Biochemist: The target is the HptB-dependent secretion and biofilm anti anti-sigma factor from Marinagarivorans: MIVEERENGKFILVLDDVFDFKRVEEFRACYEGISLEKSKEVSIDFTHTRYMDSSALGMLLNVKNYFKSSSATIKIVSVNEQIRKILTISRFDQRFVIE

The starting nanobody is: DVQLVESGGGLVQAGGSLRVSCAASGRTFSKYAFGWFRQAPGKEREFVAAINRNGGSTYYADSVKGRFTISRDSAKNTVYLQMNSLKPEDTAVYYCAAVKAVIITSSRNERLYKYWGQGTQVTVSS

Co-folded model of the target and the binder:
Amino acid sequence: MIVEERENGKFILVLDDVFDFKRVEEFRACYEGISLEKSKEVSIDFTHTRYMDSSALGMLLNVKNYFKSSSATIKIVSVNEQIRKILTISRFDQRFVIE
Amino acid sequence: DVQLVESGGGLVQAGGSLRVSCAASGRTFSKYAFGWFRQAPGKEREFVAAINRNGGSTYYADSVKGRFTISRDSAKNTVYLQMNSLKPEDTAVYYCAAVKAVIITSSRNERLYKYWGQGTQVTVSS
């Protein structure tokens, strides 16, 4: 996983091919390394992600909770059809901006 | 953008040591995280090591952990891979790769790296 800093307080967390329970520590290290003071938007980028398990839903909620005090908008971006379906069934479109 | 040139490859006996270098050209060395990858003949390219842009965090493949050390020198715009206790299985072309990122973890996915060198051959004789 990588975190890219863009202009205007935008950060992009780019996921690997698989986003599952084994990635919990790695994912936390990534988003906890983002400055709460500088961040206005954090996008979780699924461009390379082909598979997501049920643990990933909890991991996404954890990043949202981490930024809850900072006013940053948390987005989910570039999901494939299968992952979009999982997020929609789980009502994540009501909790996250999904682009 | 960044251009990467590897050097320091060669022939070394098993149990020996070698340091390969990756010279990065450009004004933005401090904005890049770096990785080392290797490809043996007939095999897929595999992750070896990665280093964050500030040098604070390093990551290694299990097969090289404890034997290889990645480092960076911002004064020389250079990334190093110190390879100790070399084995014939370490024989490969070693590639330096870069991505403009504030954080990089144990990312083994070569598709996350935007810029690549041409590689340097390391040959470990028995």

Structural biologist: Every structure and binding outcome here comes from computation rather than experiment.

Biochemist: The first round changes Ile103 to Tyr and Ser106 to Asn in the nanobody's CDR3 loop. Ile103 pairs backbones with target Val3 and rests against Val3, Cys30 and Gly33, while Ser106 grazes target Glu26. What happens?

Structural biologist: The variant is predicted to bind worse, so the start remains the working design. No reliable placement emerges to explain the loss.

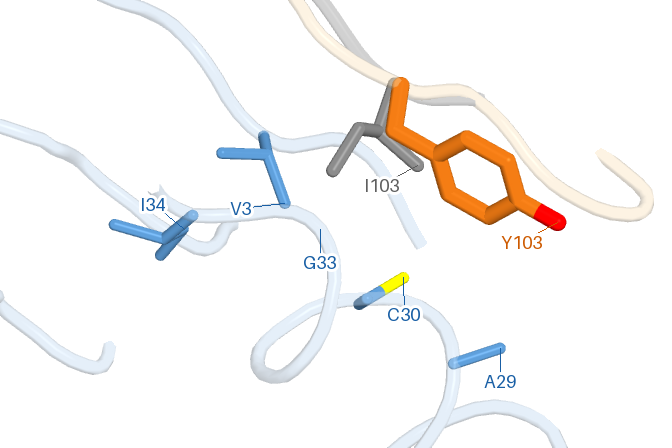
Ile103 to Tyr near target Val3, Cys30 and Gly33, with the old side chain gray, the new one orange and target residues blue. Each close-up shows one of several predicted models, with close polar atoms joined by dashes; the text counts only contacts that most of the models share.

Biochemist: What about Thr105 to Ile with Asn109 to Asp? Thr105 hydrogen-bonds to target Met1 and Glu26 and touches Cys30; Asn109 hydrogen-bonds to target Asp17.

Structural biologist: Predicted binding is about the same, and neither is kept. Ile105 trades side-chain hydrogen bonds for added contact with target Ala29, while Asp109 sits near the similarly charged target Asp16. Packing and repulsion may cancel.

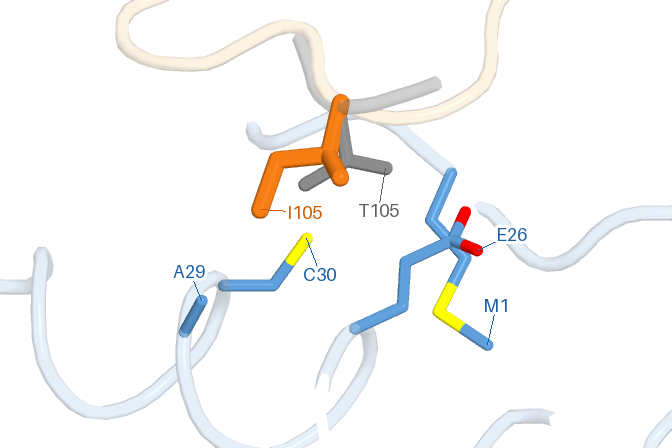
Thr105 to Ile beside target Met1, Glu26, Ala29 and Cys30.

Biochemist: Next come Asn109 to Phe and Arg111 to Lys. Both old residues engage target Asp17, Arg111 through a salt bridge, though it also lies near target Arg50.

Structural biologist: This pair is predicted to stabilize the complex and enters the working design. Phe109 lies against target Asp16, Asp17 and His48, and Lys111 just reaches His48. Aromatic packing, less repulsion from Arg50, or both could be responsible.

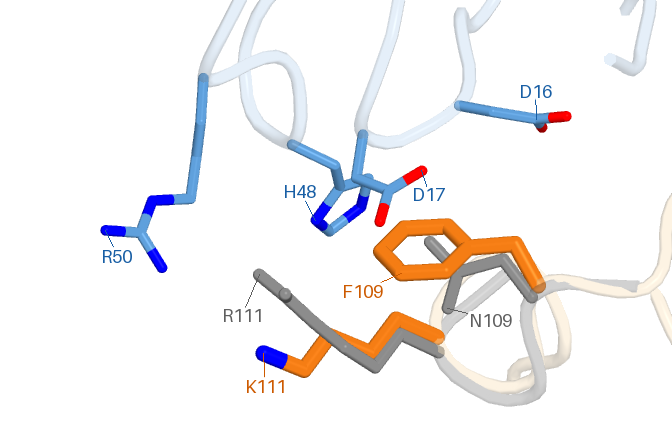
Asn109 to Phe and Arg111 to Lys among target Asp16, Asp17, His48 and Arg50.

Biochemist: And Thr105 to Met with Leu112 to Thr? Thr105 bonds to target Met1 and Glu26, and Leu112 covers target Met1, Ile2 and Val14.

Structural biologist: That design is predicted to bind far worse and is dropped. Met105 spans target Glu26, Ala29 and Cys30, but Thr112 keeps only target Ile2. Lost nonpolar contact may be the cost in this setting.

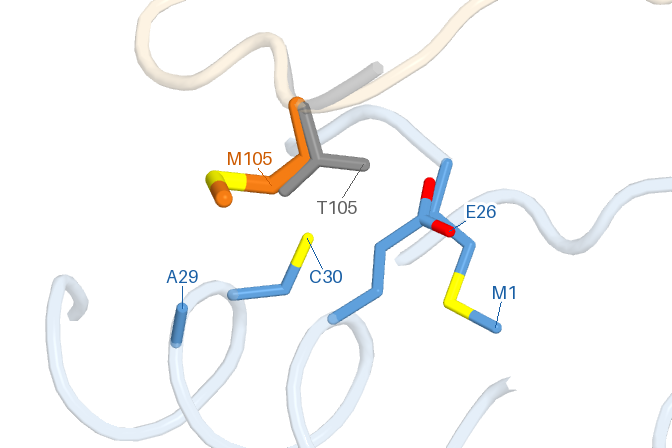
Thr105 to Met with target Met1, Glu26, Ala29 and Cys30.

Biochemist: Suppose the same Thr105 to Met comes with Arg108 to Gly, where the arginine has no lasting target contact?

Structural biologist: Now the nanobody is predicted to bind better, and both mutations stay. Met105 retains the backbone bond to target Met1 and lies along the helix at Glu26, Ala29 and Cys30. Gly108 makes no steady contact. Methionine's reach may suit the helix, or glycine may ease the loop's turn.

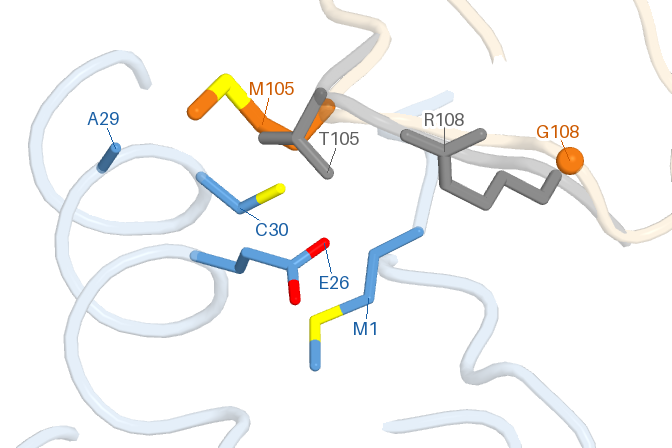
Thr105 to Met and Arg108 to Gly, shown with target Met1, Glu26, Ala29 and Cys30.

Biochemist: How do Ile103 to Lys and Leu112 to Val fare? Ile103 sits on target Val3, Cys30 and Gly33, and Leu112 on target Met1, Ile2 and Val14.

Structural biologist: They are predicted to destabilize the complex greatly. Lys103 keeps only its backbone bond, and Val112 only target Ile2. A charged side chain probably suits the nonpolar patch around target Cys30 poorly, though both positions lose packing.

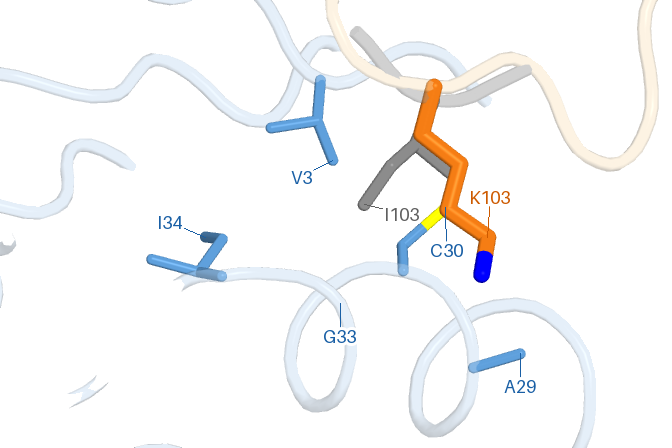
Ile103 to Lys near target Val3, Cys30 and Gly33.

Biochemist: Then Ala101 to Gln and Val102 to Phe? Ala101 touches target Ile2; Val102 pairs backbones with target Val3 and contacts Glu5.

Structural biologist: Predicted binding is far worse, with no dependable arrangement of the complex. Larger side chains might crowd the backbone pairing, but that is conjecture.

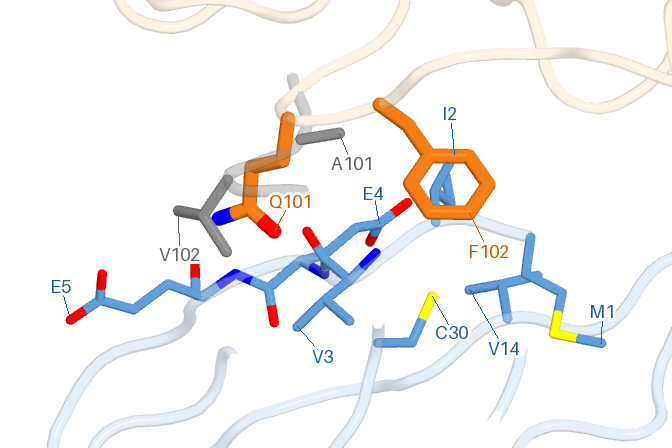
Ala101 to Gln and Val102 to Phe, overlaid on the earlier pose beside target Ile2, Val3 and Glu5.

Biochemist: Ser106 now hydrogen-bonds to target Glu26, and Phe109 covers target Asp16, Asp17 and His48. What of Ser106 to Gly with Phe109 to Gly?

Structural biologist: The variant is predicted to bind much worse. Neither glycine holds a target contact, and a new one between Leu112 and target His48 apparently cannot replace the lost bond and ring.

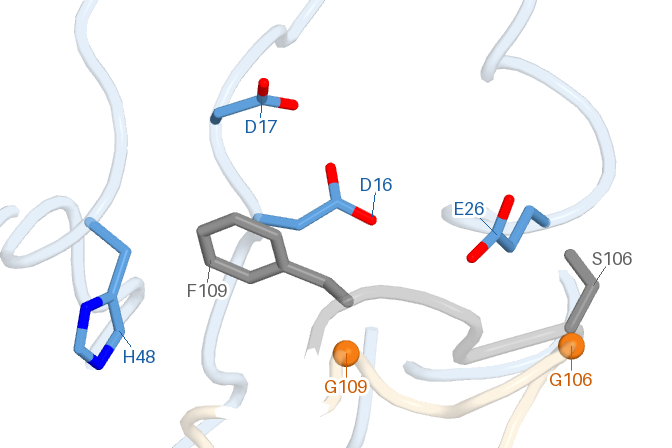
Ser106 to Gly and Phe109 to Gly with target Asp16, Asp17, Glu26 and His48.

Biochemist: The next round pairs Ser106 to Leu with Lys111 to Tyr. Ser106 bonds to target Glu26, and Lys111 brushes target His48.

Structural biologist: Together they are predicted to destabilize the complex severely. Leu106 only skims Glu26. Tyr111 bonds to the backbone of target Asp17 and leans on His48, which Phe109 loses, so the two rings may compete.

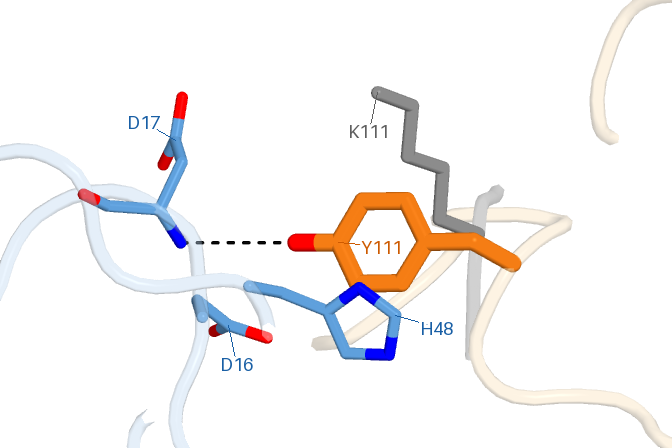
Lys111 to Tyr beside target Asp16, Asp17 and His48.

Biochemist: What about Ile103 to Arg, on target Val3, Cys30 and Gly33, with Ser106 to Arg, at the bond to target Glu26?

Structural biologist: Far worse binding is predicted. Arg103 keeps Val3 and Cys30 and bonds to the backbone of target Ala29, but loses Gly33. Arg106 rests on Glu26 without bonding, and Ala101 leaves target Ile2. The long, charged side chains may unsettle the loop.

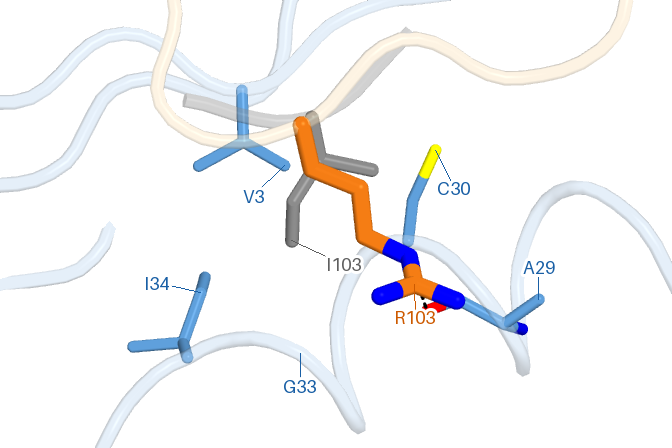
Ile103 to Arg near target Val3, Ala29, Cys30 and Gly33.

Biochemist: And from those same contacts, Ile103 to Val with Ser106 to Glu?

Structural biologist: This too is predicted to bind far worse. Val103 keeps isoleucine's partners, but Glu106 hardly meets target Glu26, and Ala101 again leaves target Ile2. Swapping a hydrogen bond for an acid near an acid could hurt, as could valine's smaller size.

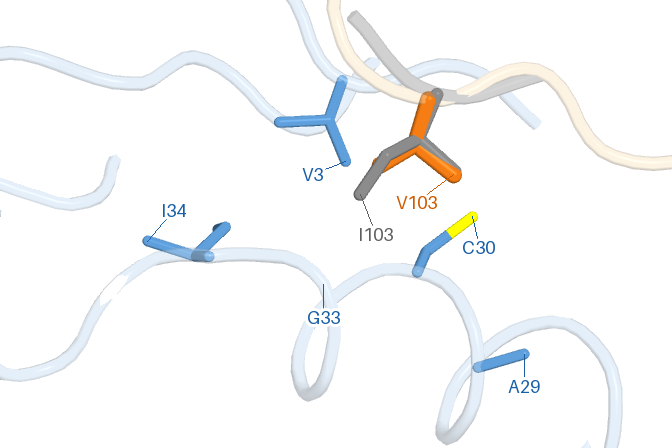
Ile103 to Val against target Val3, Cys30 and Gly33.

Biochemist: Now Ser106 to Leu comes with Leu112 to Thr. Ser106 has its bond to target Glu26, and Leu112 its contacts with target Met1, Ile2 and Val14.

Structural biologist: The combination is predicted to bind better and joins the working design, although each mutation appeared in a losing pair. Both new side chains make only glancing contact, but Ser107 gains a hydrogen bond to target Asp16, Val102 meets target Glu4, and Met105 settles against target Met1. The loop may seat itself differently, with the benefit arising at neighboring positions.

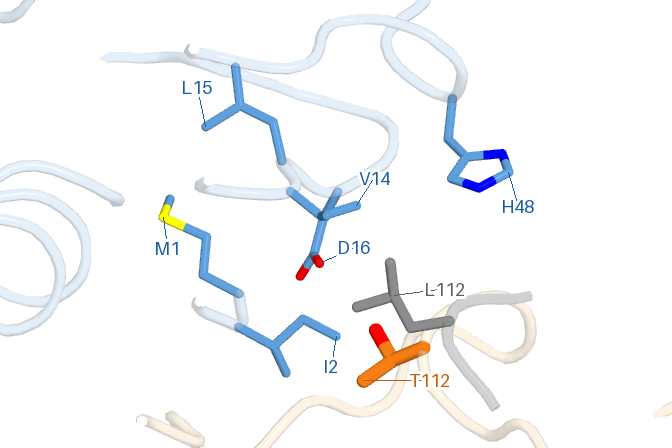
Leu112 to Thr with target Met1, Ile2, Val14 and Asp16.

Biochemist: What follows from Ile104 to Arg and Ser107 to Tyr? Ile104 rests on target Ile2, and Ser107 bonds to target Asp16.

Structural biologist: They are predicted to destabilize the complex sharply. No trustworthy placement emerges, so I can only suspect that those two contacts suffer.

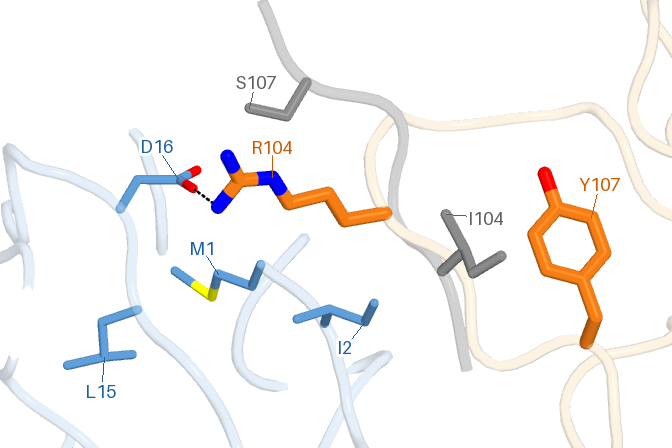
Ile104 to Arg and Ser107 to Tyr near target Ile2 and Asp16.

Biochemist: How about Phe109 to Leu with Lys111 to Arg? Both old residues contact target His48, and Phe109 also covers target Asp16 and Asp17.

Structural biologist: That variant is predicted to bind far worse, and its position is uncertain. Losing the ring or restoring arginine near target Arg50 might contribute.

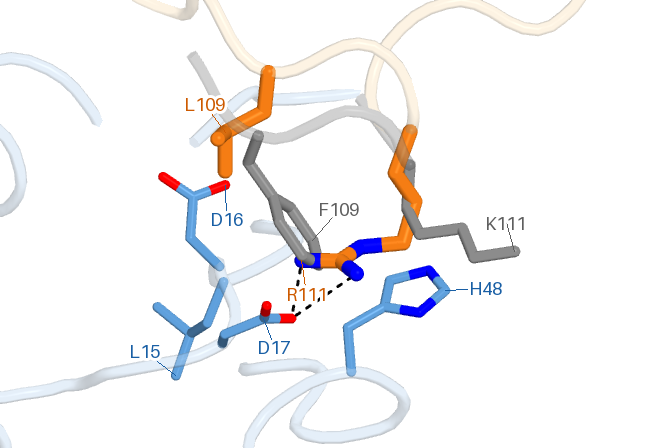
Phe109 to Leu and Lys111 to Arg beside target Asp16, Asp17 and His48.

Biochemist: And Leu106 to Ile with Phe109 to Ile? Leu106 grazes target Glu26, while Phe109 sits on that same patch.

Structural biologist: Much worse binding is predicted, without a reliable structure. A branched side chain may be a poor substitute for a flat ring, though the two mutations aren't separated.

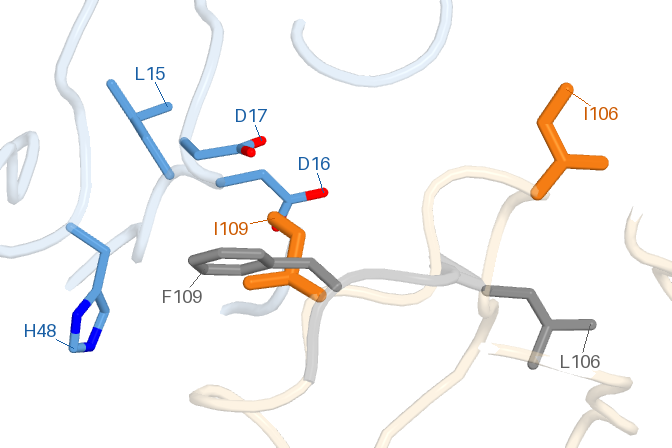
Leu106 to Ile and Phe109 to Ile, overlaid on the earlier pose with target Asp16, Asp17 and His48.

Biochemist: Next are Ile103 to Lys, at target Val3, Cys30 and Gly33, and Phe109 to Tyr, at target Asp16, Asp17 and His48.

Structural biologist: The pair is predicted to destabilize the complex greatly, leaving no clear contacts to read. Lys103 was in an earlier large loss, so tyrosine cannot be judged on its own.

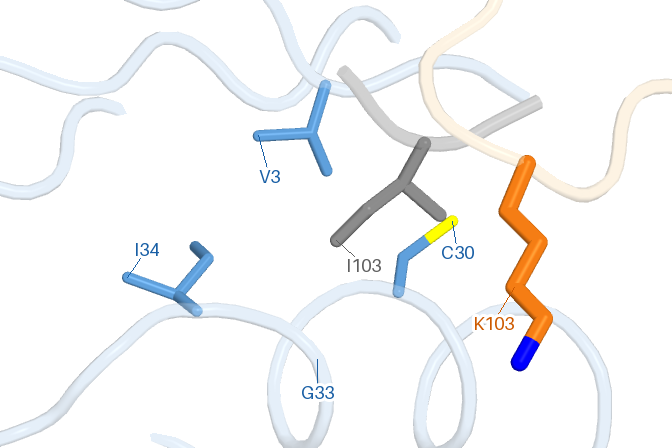
Ile103 to Lys, superimposed on the earlier pose near target Val3, Cys30 and Gly33.

Biochemist: What if Met105 to Thr and Phe109 to Asn restore the starting residues? Met105 contacts target Met1, Glu26, Ala29 and Cys30, and Phe109 the patch around target His48.

Structural biologist: The reversal is predicted to bind far worse. Thr105 hydrogen-bonds to target Met1 and Glu26, and Asn109 to target Asp16, which Ser107 loses. These polar bonds seem not to repay the lost packing.

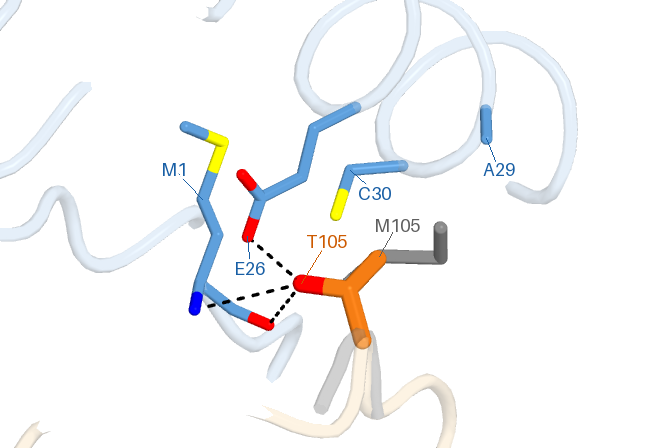
Met105 to Thr beside target Met1, Glu26, Ala29 and Cys30.

Biochemist: Then Phe109 to Leu with Thr112 to Leu? Phe109 covers target Asp16, Asp17 and His48; Thr112 scarcely reaches target Ile2 and Asp16.

Structural biologist: Predicted binding is again far worse, with no settled placement. Both Leu109 variants fare badly, which suggests the ring matters.

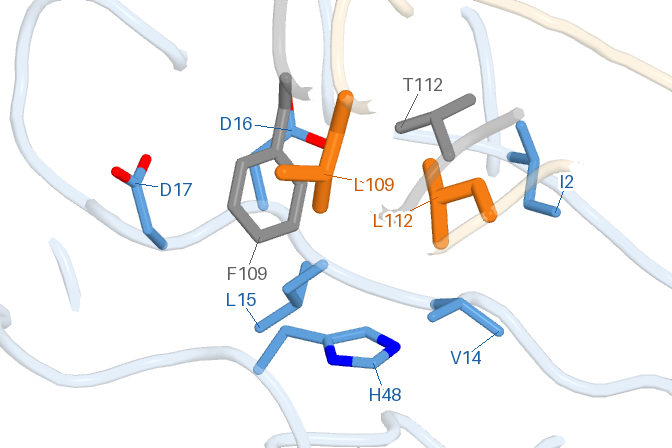
Phe109 to Leu and Thr112 to Leu among target Ile2, Val14, Asp16 and His48.

Biochemist: And Val99 to Leu with Ile103 to Phe? Val99 brushes target Ile2, and Ile103 sits on target Val3, Cys30 and Gly33.

Structural biologist: They are predicted to destabilize the complex strongly. The geometry is uncertain, but a ring at 103 may be too bulky, as tyrosine may also be.

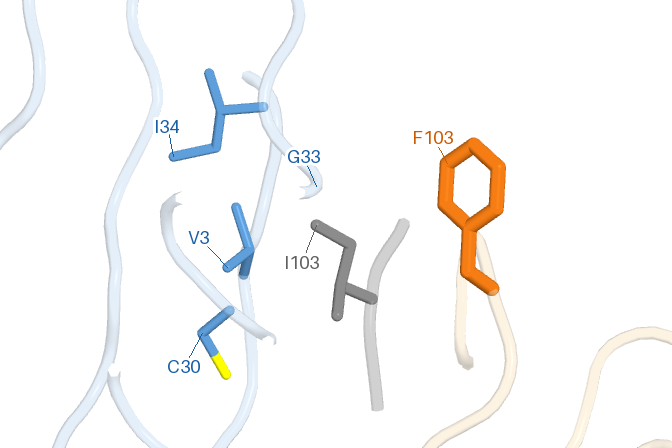
Ile103 to Phe, overlaid on the earlier pose with target Val3, Cys30 and Gly33.

Biochemist: Which design is best overall?

Structural biologist: The working design with Met105, Leu106, Gly108, Phe109, Lys111 and Thr112. Its interface is confidently modelled, and it is predicted to bind far better than the start: DVQLVESGGGLVQAGGSLRVSCAASGRTFSKYAFGWFRQAPGKEREFVAAINRNGGSTYYADSVKGRFTISRDSAKNTVYLQMNSLKPEDTAVYYCAAVKAVIIMLSGFEKTYKYWGQGTQVTVSS

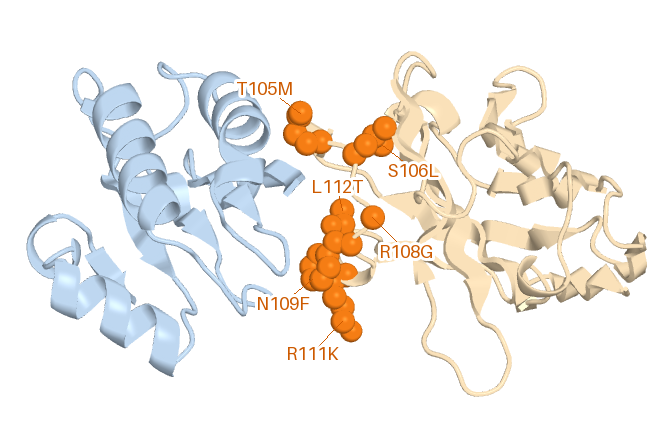
The final complex, with the target pale blue, the nanobody pale orange and side chains that differ from the start as orange spheres.

Biochemist: So what does this target want from a binder?

Structural biologist: The predictions favor a CDR3 that pairs its backbone with the target's first strand, through Val102 and Ile103 to target Val3 and through Met105 to target Met1, while Ala101 and Ile104 cover target Ile2. They favor isoleucine at 103 and a long nonpolar side chain at 105 against the target helix around Cys30. Phenylalanine at 109 suits target Asp16, Asp17 and His48, with a small hydrogen-bonding serine at 107 and lysine at 111 alongside.

They disfavor charge or rings at 103, losing the ring at 109, and added bulk around 101, 102, 104 and 107. Preferences at 106 and 112 depend on the accompanying mutation. Since every round changes two residues, each single-position preference remains an inference.